User: The target is a HEPN domain-containing protein from Vibrio.

Target sequence: MVAKPEDFLETAKRIIESENCSEADQRSAISRSYYAMYHKVLSILDKEPWTYSGRGCHASLITYLEKDSANEESIEQSQLRRLSYLLKQSRDSRVLSDYKLEKEVSPELVKMSILTAEKCIDLADQLANTSGNNSSAG

Starting antibody Fv, with heavy (HC) and light (LC) chains each numbered sequentially: VH: QVQLVQSGAEVKKPGASVKVSCKASGYNSNVYNMNWVRQAPGQGLEWMGEILPLFGYTYYDEKFQGRVTMTRDTSISTAYMELSRLRSDDTAVYYCARYRAFLGGSFDYWGQGTTVTVSS VL: DIQMTQSPSFLSASVGDRVTITCRASQSVSNWLAWYQQKPEKAPKRLIYKASTLDSGVPSRFSGSGSGTEFTLTISSLQPEDFATYYCQQDLYPPYTFGQGTKLEIK

Structure prediction before any mutation:
């Protein structure tokens, strides 16, 4: 594959480290951090998340994790709900950054978005390793 | 300078509710998660839940689900924790704590604590 | 939920001693682990975050190590002001559970 979910997070970090980091760059870093999380969560699921009438792909993923994953996924639904919590936190920041041009985006919000993505990736990796029963002998 | 100032001590009867406030100053409270932790006399720290800054989503420990409500009033930079159907084992000091955003997480600033005594 | 277990629960030591407190998580928390100091009738104070990063203003005699499920807090040369209860906490995901605490008494 040409790109991995973690590559989006590294891009976000590079953006905020640039000498000429604009507010648009900060908004982009928030967006990249969110998509790192989004794609990372997708990468550990057994099934494609259900699509729900009247919902976009982001809302569909969150609904799937919270309500409809129990009989579809090897990872326990209570654990998938923890991932959905982190996704919802960063989704709010992404909505602000992508769509609310009149609202100020602070450097603190960018750093929080990056932190949340790091936690989400760590949690997703832990859940994939633990729940998948990745026995080399079996 | 970051400060978290909590409301004063409360004495309640079993079955009542208590609402503790936590006023934040010295930082942008719209960026940091606010957490609530309690400590019964002579006991350890017990995490109760958190409220997110932008849209006020909450996550509660299962032990308190259905009895705790965390809210905030952004106009006065104040977070609230309300615990209902109080029992004597809810007697504790209740703390608010700020979740640090930068690179580390965890709770870097704590309120002074609010003593809640539940007695018949 | 991730269970956090500290040992020992009580520790008595002399000024100048090297003290080690351990914290075990029931499942991996990577390095999302913090240490707090709490003195009587005061709020906890963060000492260490991200397993090994010393908080600003914390004396260099404090250090943290470990990752995954096993963590330690070390005080290299115990001082009289270090009499306190110490807690570990995981903050990988909610609930952000604490260890049961270690009460450190100075002989």
């Amino acid at each position: 594959m040409v790109a991995k979910p973690e590559d989006f997070l590294e891009t976000a970090k590079r953006i905020i480290e640039s000498e000429n980091c604009s507010e648009a760059d900060q908004r982009s870093a928030i967006s990249r951090s969110y998509y790192a999380m989004y794609h990372k969560v997708l990468s550990i699921l057994d099934k494609e998340p259900w699509t729900y009438s009247g919902r976009g792909c982001h809302a569909s993923l969150i609904t799937y994790l919270e309500k409809d994953s129990a009989n579809e996924e090897s990872i326990e639904q209570s654990q998938l709900r923890r991932l959905s919590y982190l996704l919802k936190q960063s989704r709010d920041s992404r909505v602000l950054s992508d769509y609310k041009l009149e609202k100020e985006v602070s450097p603190e919000l960018v750093k929080m978005s990056i932190l949340t993505a790091e936690k989400c990736i760590d949690l997703a990796d832990q859940l994939a390793n633990t729940s998948g029963n990745n026995s080399s002998a079996g | 300078q970051v400060q978290l100032v909590q409301s004063g001590a409360e004495v309640k009867k079993p079955g009542a509710s208590v609402k503790v406030s936590c006023k934040a100053s010295g930082y942008n409270s719209n960026v940091y998660n606010m957490n609530w932790v309690r400590q019964a006399p002579g006991q350890g720290l017990e995490w109760m839940g958190e409220i997110l800054p932008l849209f006020g989503y909450t996550y509660y420990d299962e032990k308190f689900q259905g009895r705790v409500t965390m809210t905030r009033d952004t106009s006065i930079s104040t977070a609230y924790m309300e615990l209902s159907r109080l029992r004597s084992d809810d007697t504790a000091v209740y703390y608010c704590a700020r979740y640090r955003a930068f690179l580390g997480g965890s709770f870097d600033y704590w309120g002074q604590g609010t003593t809640v005594t539940v007695s018949s | 939920d991730i269970q956090m277990t500290q040992s020992p629960s009580f520790l008595s030591a002399s000024v100048g001693d090297r003290v080690t407190i351990t914290c075990r998580a029931s499942q991996s928390v990577s390095n999302w682990l913090a240490w707090y100091q709490q003195k009587p009738e005061k709020a906890p104070k963060r000492l260490i975050y991200k397993a090994s990063t010393l908080d600003s203003g914390v004396p260099s005699r404090f250090s943290g190590s470990g990752s995954g499920t096993e963590f330690t807090l070390t005080i290299s040369s115990l001082q009289p002001e270090d009499f306190a209860t110490y807690y570990c906490q995981q903050d990988l995901y909610p609930p952000y559970t604490f260890g049961q605490g270690t009460k450190l008494e100075i002989k």

All structures and binding outcomes here are computed predictions, not measurements.

Is my colleague right that LC S30T binds more poorly than the start?

Expert: Yes, predicted binding is weaker. Ser30 in CDR-L1 only grazes target Asp122. Threonine's extra methyl may crowd that spot, but the candidate cannot be placed reliably.

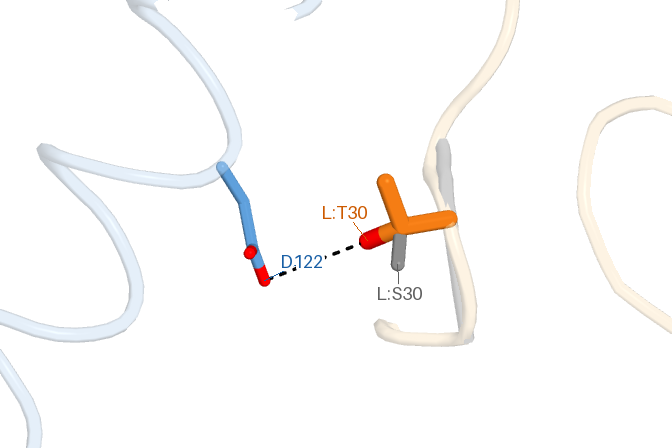
LC S30T near target Asp122, with the old side chain gray, the new one orange and target residues blue. Throughout, dashed lines are the polar contacts of just the one model drawn; a bond that most other predictions lack is treated as absent in the text.

User: Which way does HC Y57Q/LC S30Q shift affinity?

Expert: Downward, by prediction. It removes CDR-H2's Tyr57, which hydrogen-bonds to target Arg91, and enlarges LC Ser30. Either swap could be responsible, and the new contacts are uncertain.

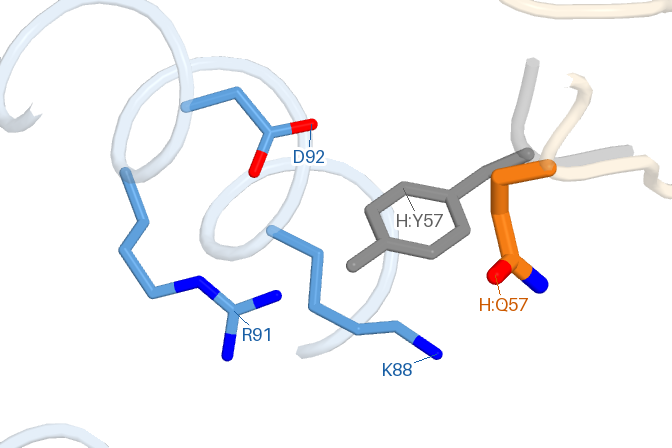
HC Y57Q, laid onto the earlier pose, near target Lys88, Arg91 and Asp92.

User: Would I regret ordering LC L92V?

Expert: Probably; modelled binding worsens. Leu92 in CDR-L3 rests against target Leu123. Shorter valine may not reach that hydrophobic partner, though no dependable structure confirms this.

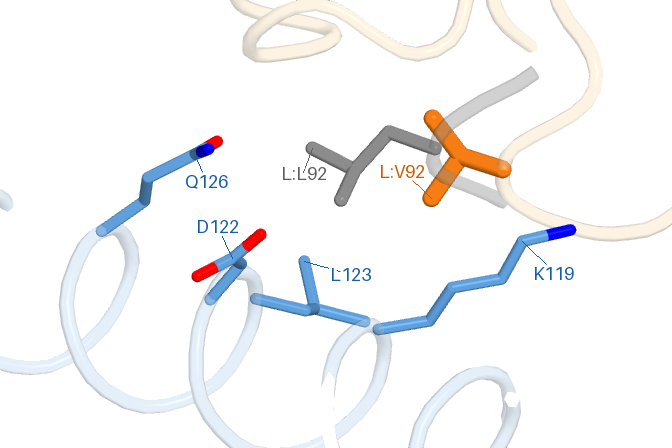
LC L92V near target Lys119, Asp122, Leu123 and Gln126.

User: Does HC A101K/L103P strengthen the hold on the target?

Expert: No, it is predicted to weaken it. In CDR-H3, Ala101 lies against target Met112 and Leu103 brushes target Leu115. The new arrangement is unresolved; lysine's charge may suit this greasy patch poorly, or proline may distort the loop.

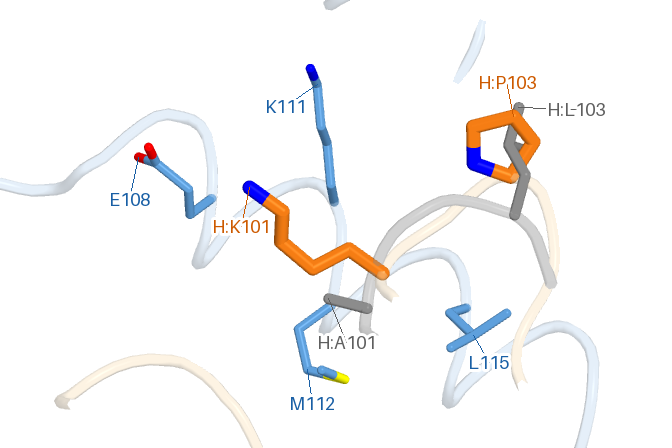
HC A101K/L103P near target Glu108, Lys111, Met112 and Leu115.

User: How does HC F55N alter the interaction?

Expert: The predicted interaction is enhanced, and this becomes the working design. Phe55 in CDR-H2 leans on target Asp92, whereas asparagine hydrogen-bonds to it, which plausibly helps in this setting. HC Tyr57 also gains contacts with target Tyr85 and Lys88, although HC Asn33 loses its bond to target Gln89.

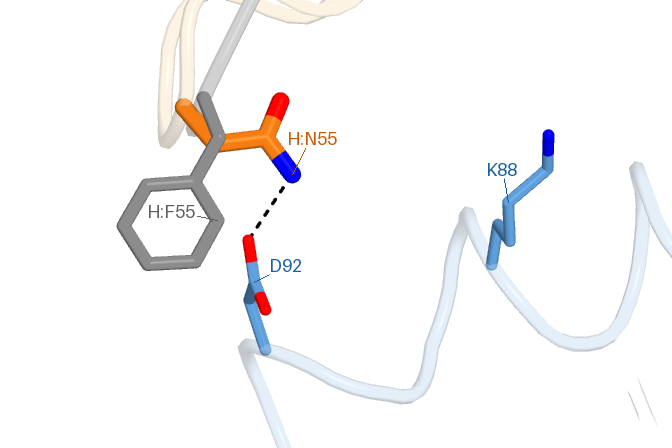
HC F55N near target Lys88 and Asp92.

User: Would you estimate that LC S30G/W32Y strengthens, weakens or preserves binding?

Expert: Preserves it, by prediction, so the working design stands. Glycine drops the hydrogen bond Ser30 now makes to target Asp122. Tyr32, also in CDR-L1, keeps tryptophan's bond to Asp122 and contact with target Lys119, but the smaller ring leaves target Leu115 and Glu118.

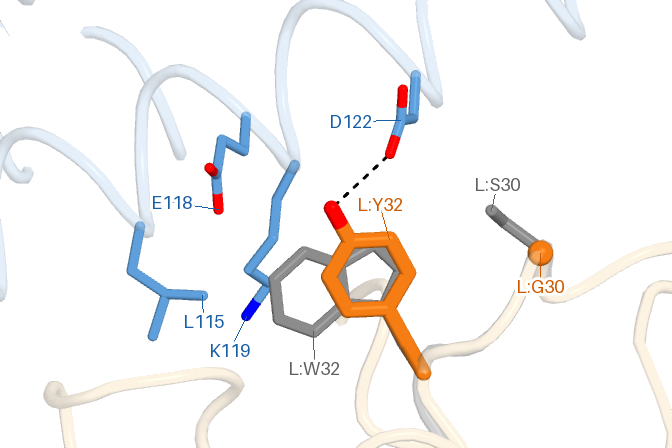
LC S30G/W32Y near target Leu115, Glu118, Lys119 and Asp122.

User: My colleague thinks LC Y93D binds more poorly than the working design. Is that true?

Expert: No, computed binding is comparable, and the swap is not kept. In CDR-L3, tyrosine's hydrogen bond to target Arg82 becomes a salt bridge, and contact with target Leu123 persists. Losses elsewhere, including HC Tyr57's bond to target Lys88, may offset the charge pairing.

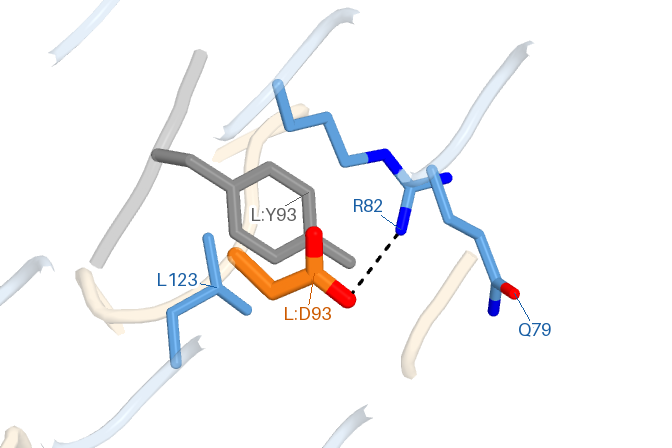
LC Y93D near target Gln79, Arg82 and Leu123.

User: Predict the direction in which HC G105E/LC W32Y moves affinity.

Expert: Downward; affinity is expected to drop. Gly105 in CDR-H3 skims target Leu115, while LC Trp32 engages target Leu115, Glu118, Lys119 and Asp122. Neither replacement holds a lasting contact, and the binder shifts, losing CDR-H1 contacts with target Glu108 and Leu109. Since Tyr32 is tolerated alongside LC Gly30, glutamate is the likelier cause.

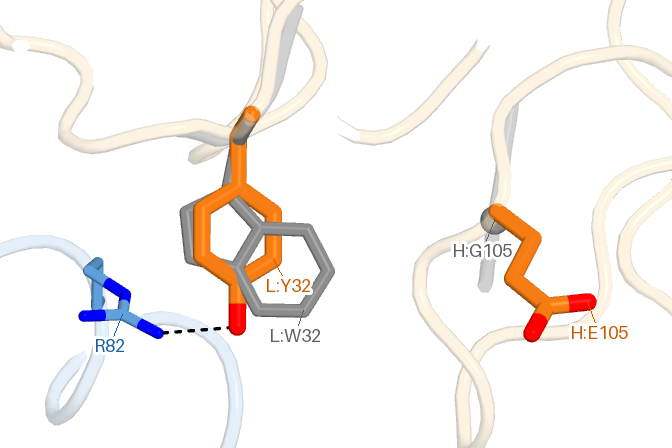
HC G105E/LC W32Y, with the old binder laid onto the new pose and target Arg82 drawn.

User: Is HC E50F/LC L92M something I'd regret ordering?

Expert: Probably; predicted binding is far worse. Glu50 in CDR-H2 hydrogen-bonds to target Tyr85, which phenylalanine's ring cannot do, and LC Leu92 nestles against target Lys119 and Leu123. Without a trustworthy structure, either swap remains suspect.

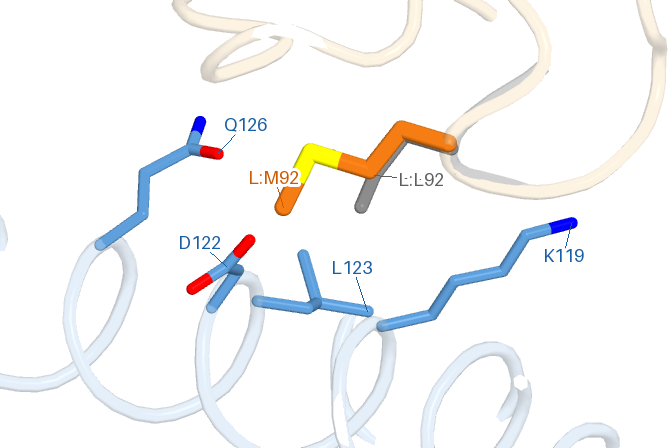
LC L92M, laid onto the earlier pose, near target Lys119, Asp122, Leu123 and Gln126.

User: Does HC Y99E tighten the binder's grip?

Expert: No, modelled binding weakens. Tyr99 in CDR-H3 covers target Met112 and Leu115 and hydrogen-bonds to target Lys119. Glutamate keeps none of this, suggesting that an opposite charge near the lysine cannot replace the ring.

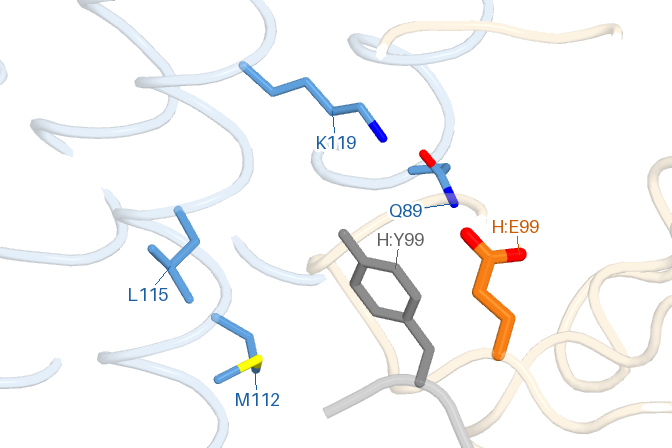
HC Y99E near target Gln89, Met112, Leu115 and Lys119.

User: State how HC V31Y/G105F alters the interaction.

Expert: It is greatly diminished in the prediction. Val31 in CDR-H1 fits against target Glu108 and Leu109, and HC Gly105 just reaches target Leu115. Either new ring may be too bulky, though no credible placement emerges to show it.

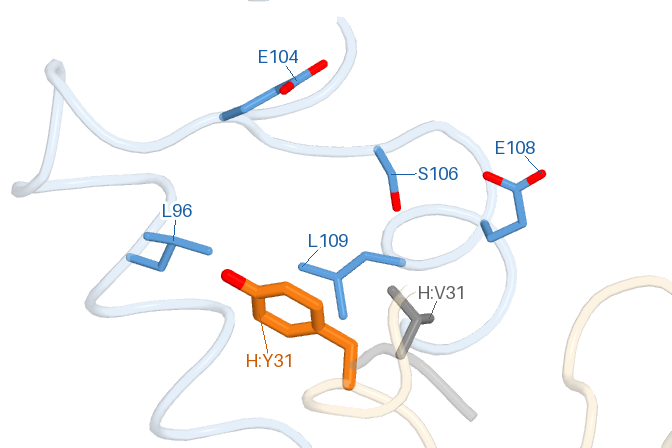
HC V31Y near target Ser106, Glu108 and Leu109.

User: What is your estimate for HC L52N/LC N31S: stronger, weaker or unchanged?

Expert: Stronger, as computed, and both swaps join the working design. Leu52 in CDR-H2 merely touches target Gln89, while asparagine hydrogen-bonds to it, and HC Asn33 regains its own bond there. Neither residue at LC position 31 steadily contacts the target, so amide pairing is the likelier explanation, though it is not isolated.

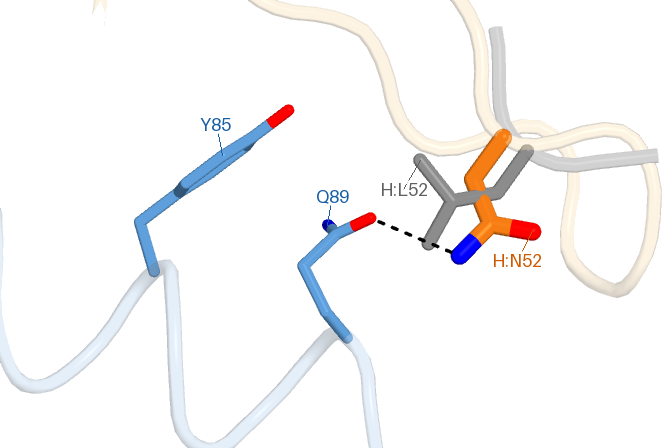
HC L52N near target Tyr85 and Gln89.

User: Does HC N55S/G105Y bind more poorly, as my colleague thinks?

Expert: Yes, far more poorly by prediction, with no reliable binding geometry. Shorter serine may lose Asn55's bond to target Asp92, and tyrosine adds bulk where Gly105 grazes target Leu115. Every candidate enlarging Gly105 fares worse, but each carries a second swap.

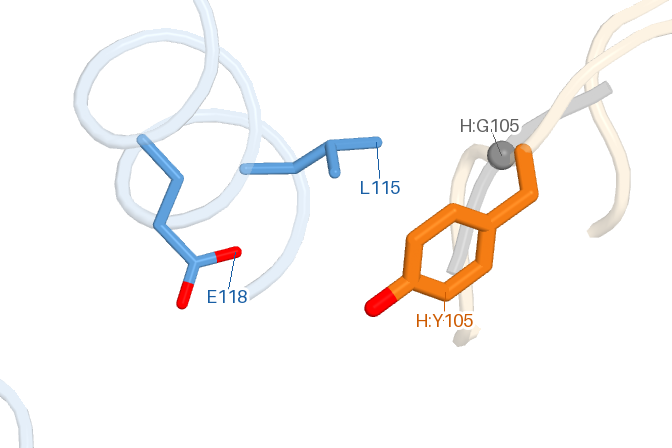
HC G105Y near target Leu115 and Glu118.

User: In which direction does HC R100T shift affinity?

Expert: Upward; predicted affinity rises, and the swap is carried forward. Arg100 in CDR-H3 has no stable target partner, and threonine only brushes target Met112. These contacts do not explain the gain.

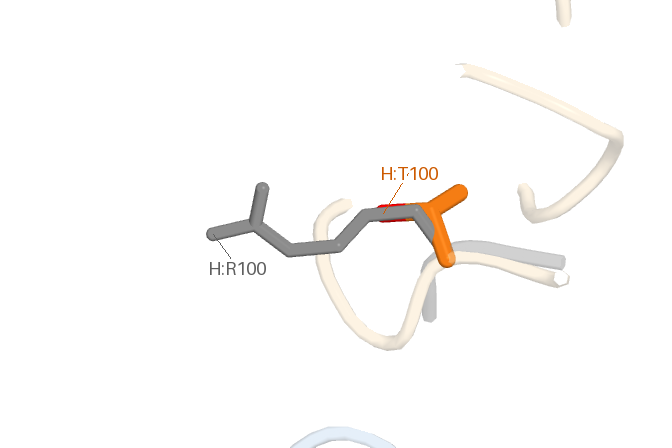
HC R100T, with no target residue close enough to draw.

User: Would I regret ordering HC N55F/LC P94A?

Expert: No, predicted binding improves, and both are kept. Phe55 trades asparagine's hydrogen bond for broader contact with target Gln89, Asp92 and Ser93. In CDR-L3, Pro94 sits against target Tyr85, whereas Ala94 meets target Arg82 and makes a backbone hydrogen bond to target Gln79, perhaps helped by losing proline's constraint. HC Glu50 also gains a salt bridge to Arg82. Neither swap can be credited alone.

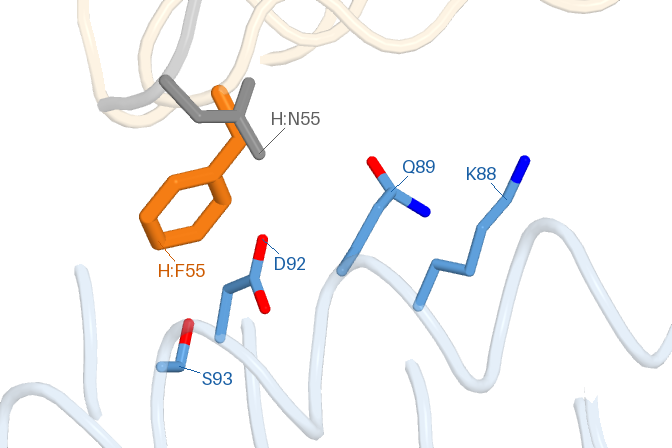
HC N55F near target Lys88, Gln89, Asp92 and Ser93.

User: Which design is best overall, and what does this target want?

Expert: The best carries HC L52N/R100T and LC N31S/P94A, with HC Phe55 restored, and is predicted to bind far better than the start.

Its sequence: VH: QVQLVQSGAEVKKPGASVKVSCKASGYNSNVYNMNWVRQAPGQGLEWMGEINPLFGYTYYDEKFQGRVTMTRDTSISTAYMELSRLRSDDTAVYYCARYTAFLGGSFDYWGQGTTVTVSS VL: DIQMTQSPSFLSASVGDRVTITCRASQSVSSWLAWYQQKPEKAPKRLIYKASTLDSGVPSRFSGSGSGTEFTLTISSLQPEDFATYYCQQDLYAPYTFGQGTKLEIK

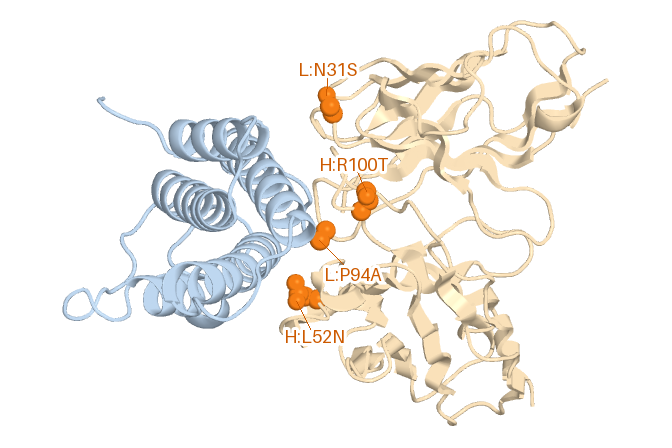
The whole final complex, target pale blue and binder pale orange, with side chains that differ from the start as orange spheres.

The predictions favor hydrogen-bonding partners along the target's helical stretch from Gln79 to Asp92: HC Asn33 and Asn52 for Gln89, HC Tyr57 for Arg91 and Asp92, acidic HC Glu50 for Arg82, and the backbone of LC Ala94 for Gln79. HC position 55 can use asparagine or phenylalanine, apparently depending on its surroundings.

Along the target's stretch from Glu108 to Gln126, they favor hydrophobic contact: compact HC Val31 and Ala101, leucine at LC 92, and rings that also hydrogen-bond, HC Tyr99 to target Lys119 and LC Trp32 to target Asp122. Threonine is preferred over arginine at HC 100, while LC 93 accepts tyrosine or aspartate.

They disfavor glutamate at HC 99, valine at LC 92 and threonine at LC 30. Paired swaps also argue, less firmly, against enlarging HC Val31, Ala101 or Gly105, putting proline at HC 103, or giving up HC Glu50 or Tyr57.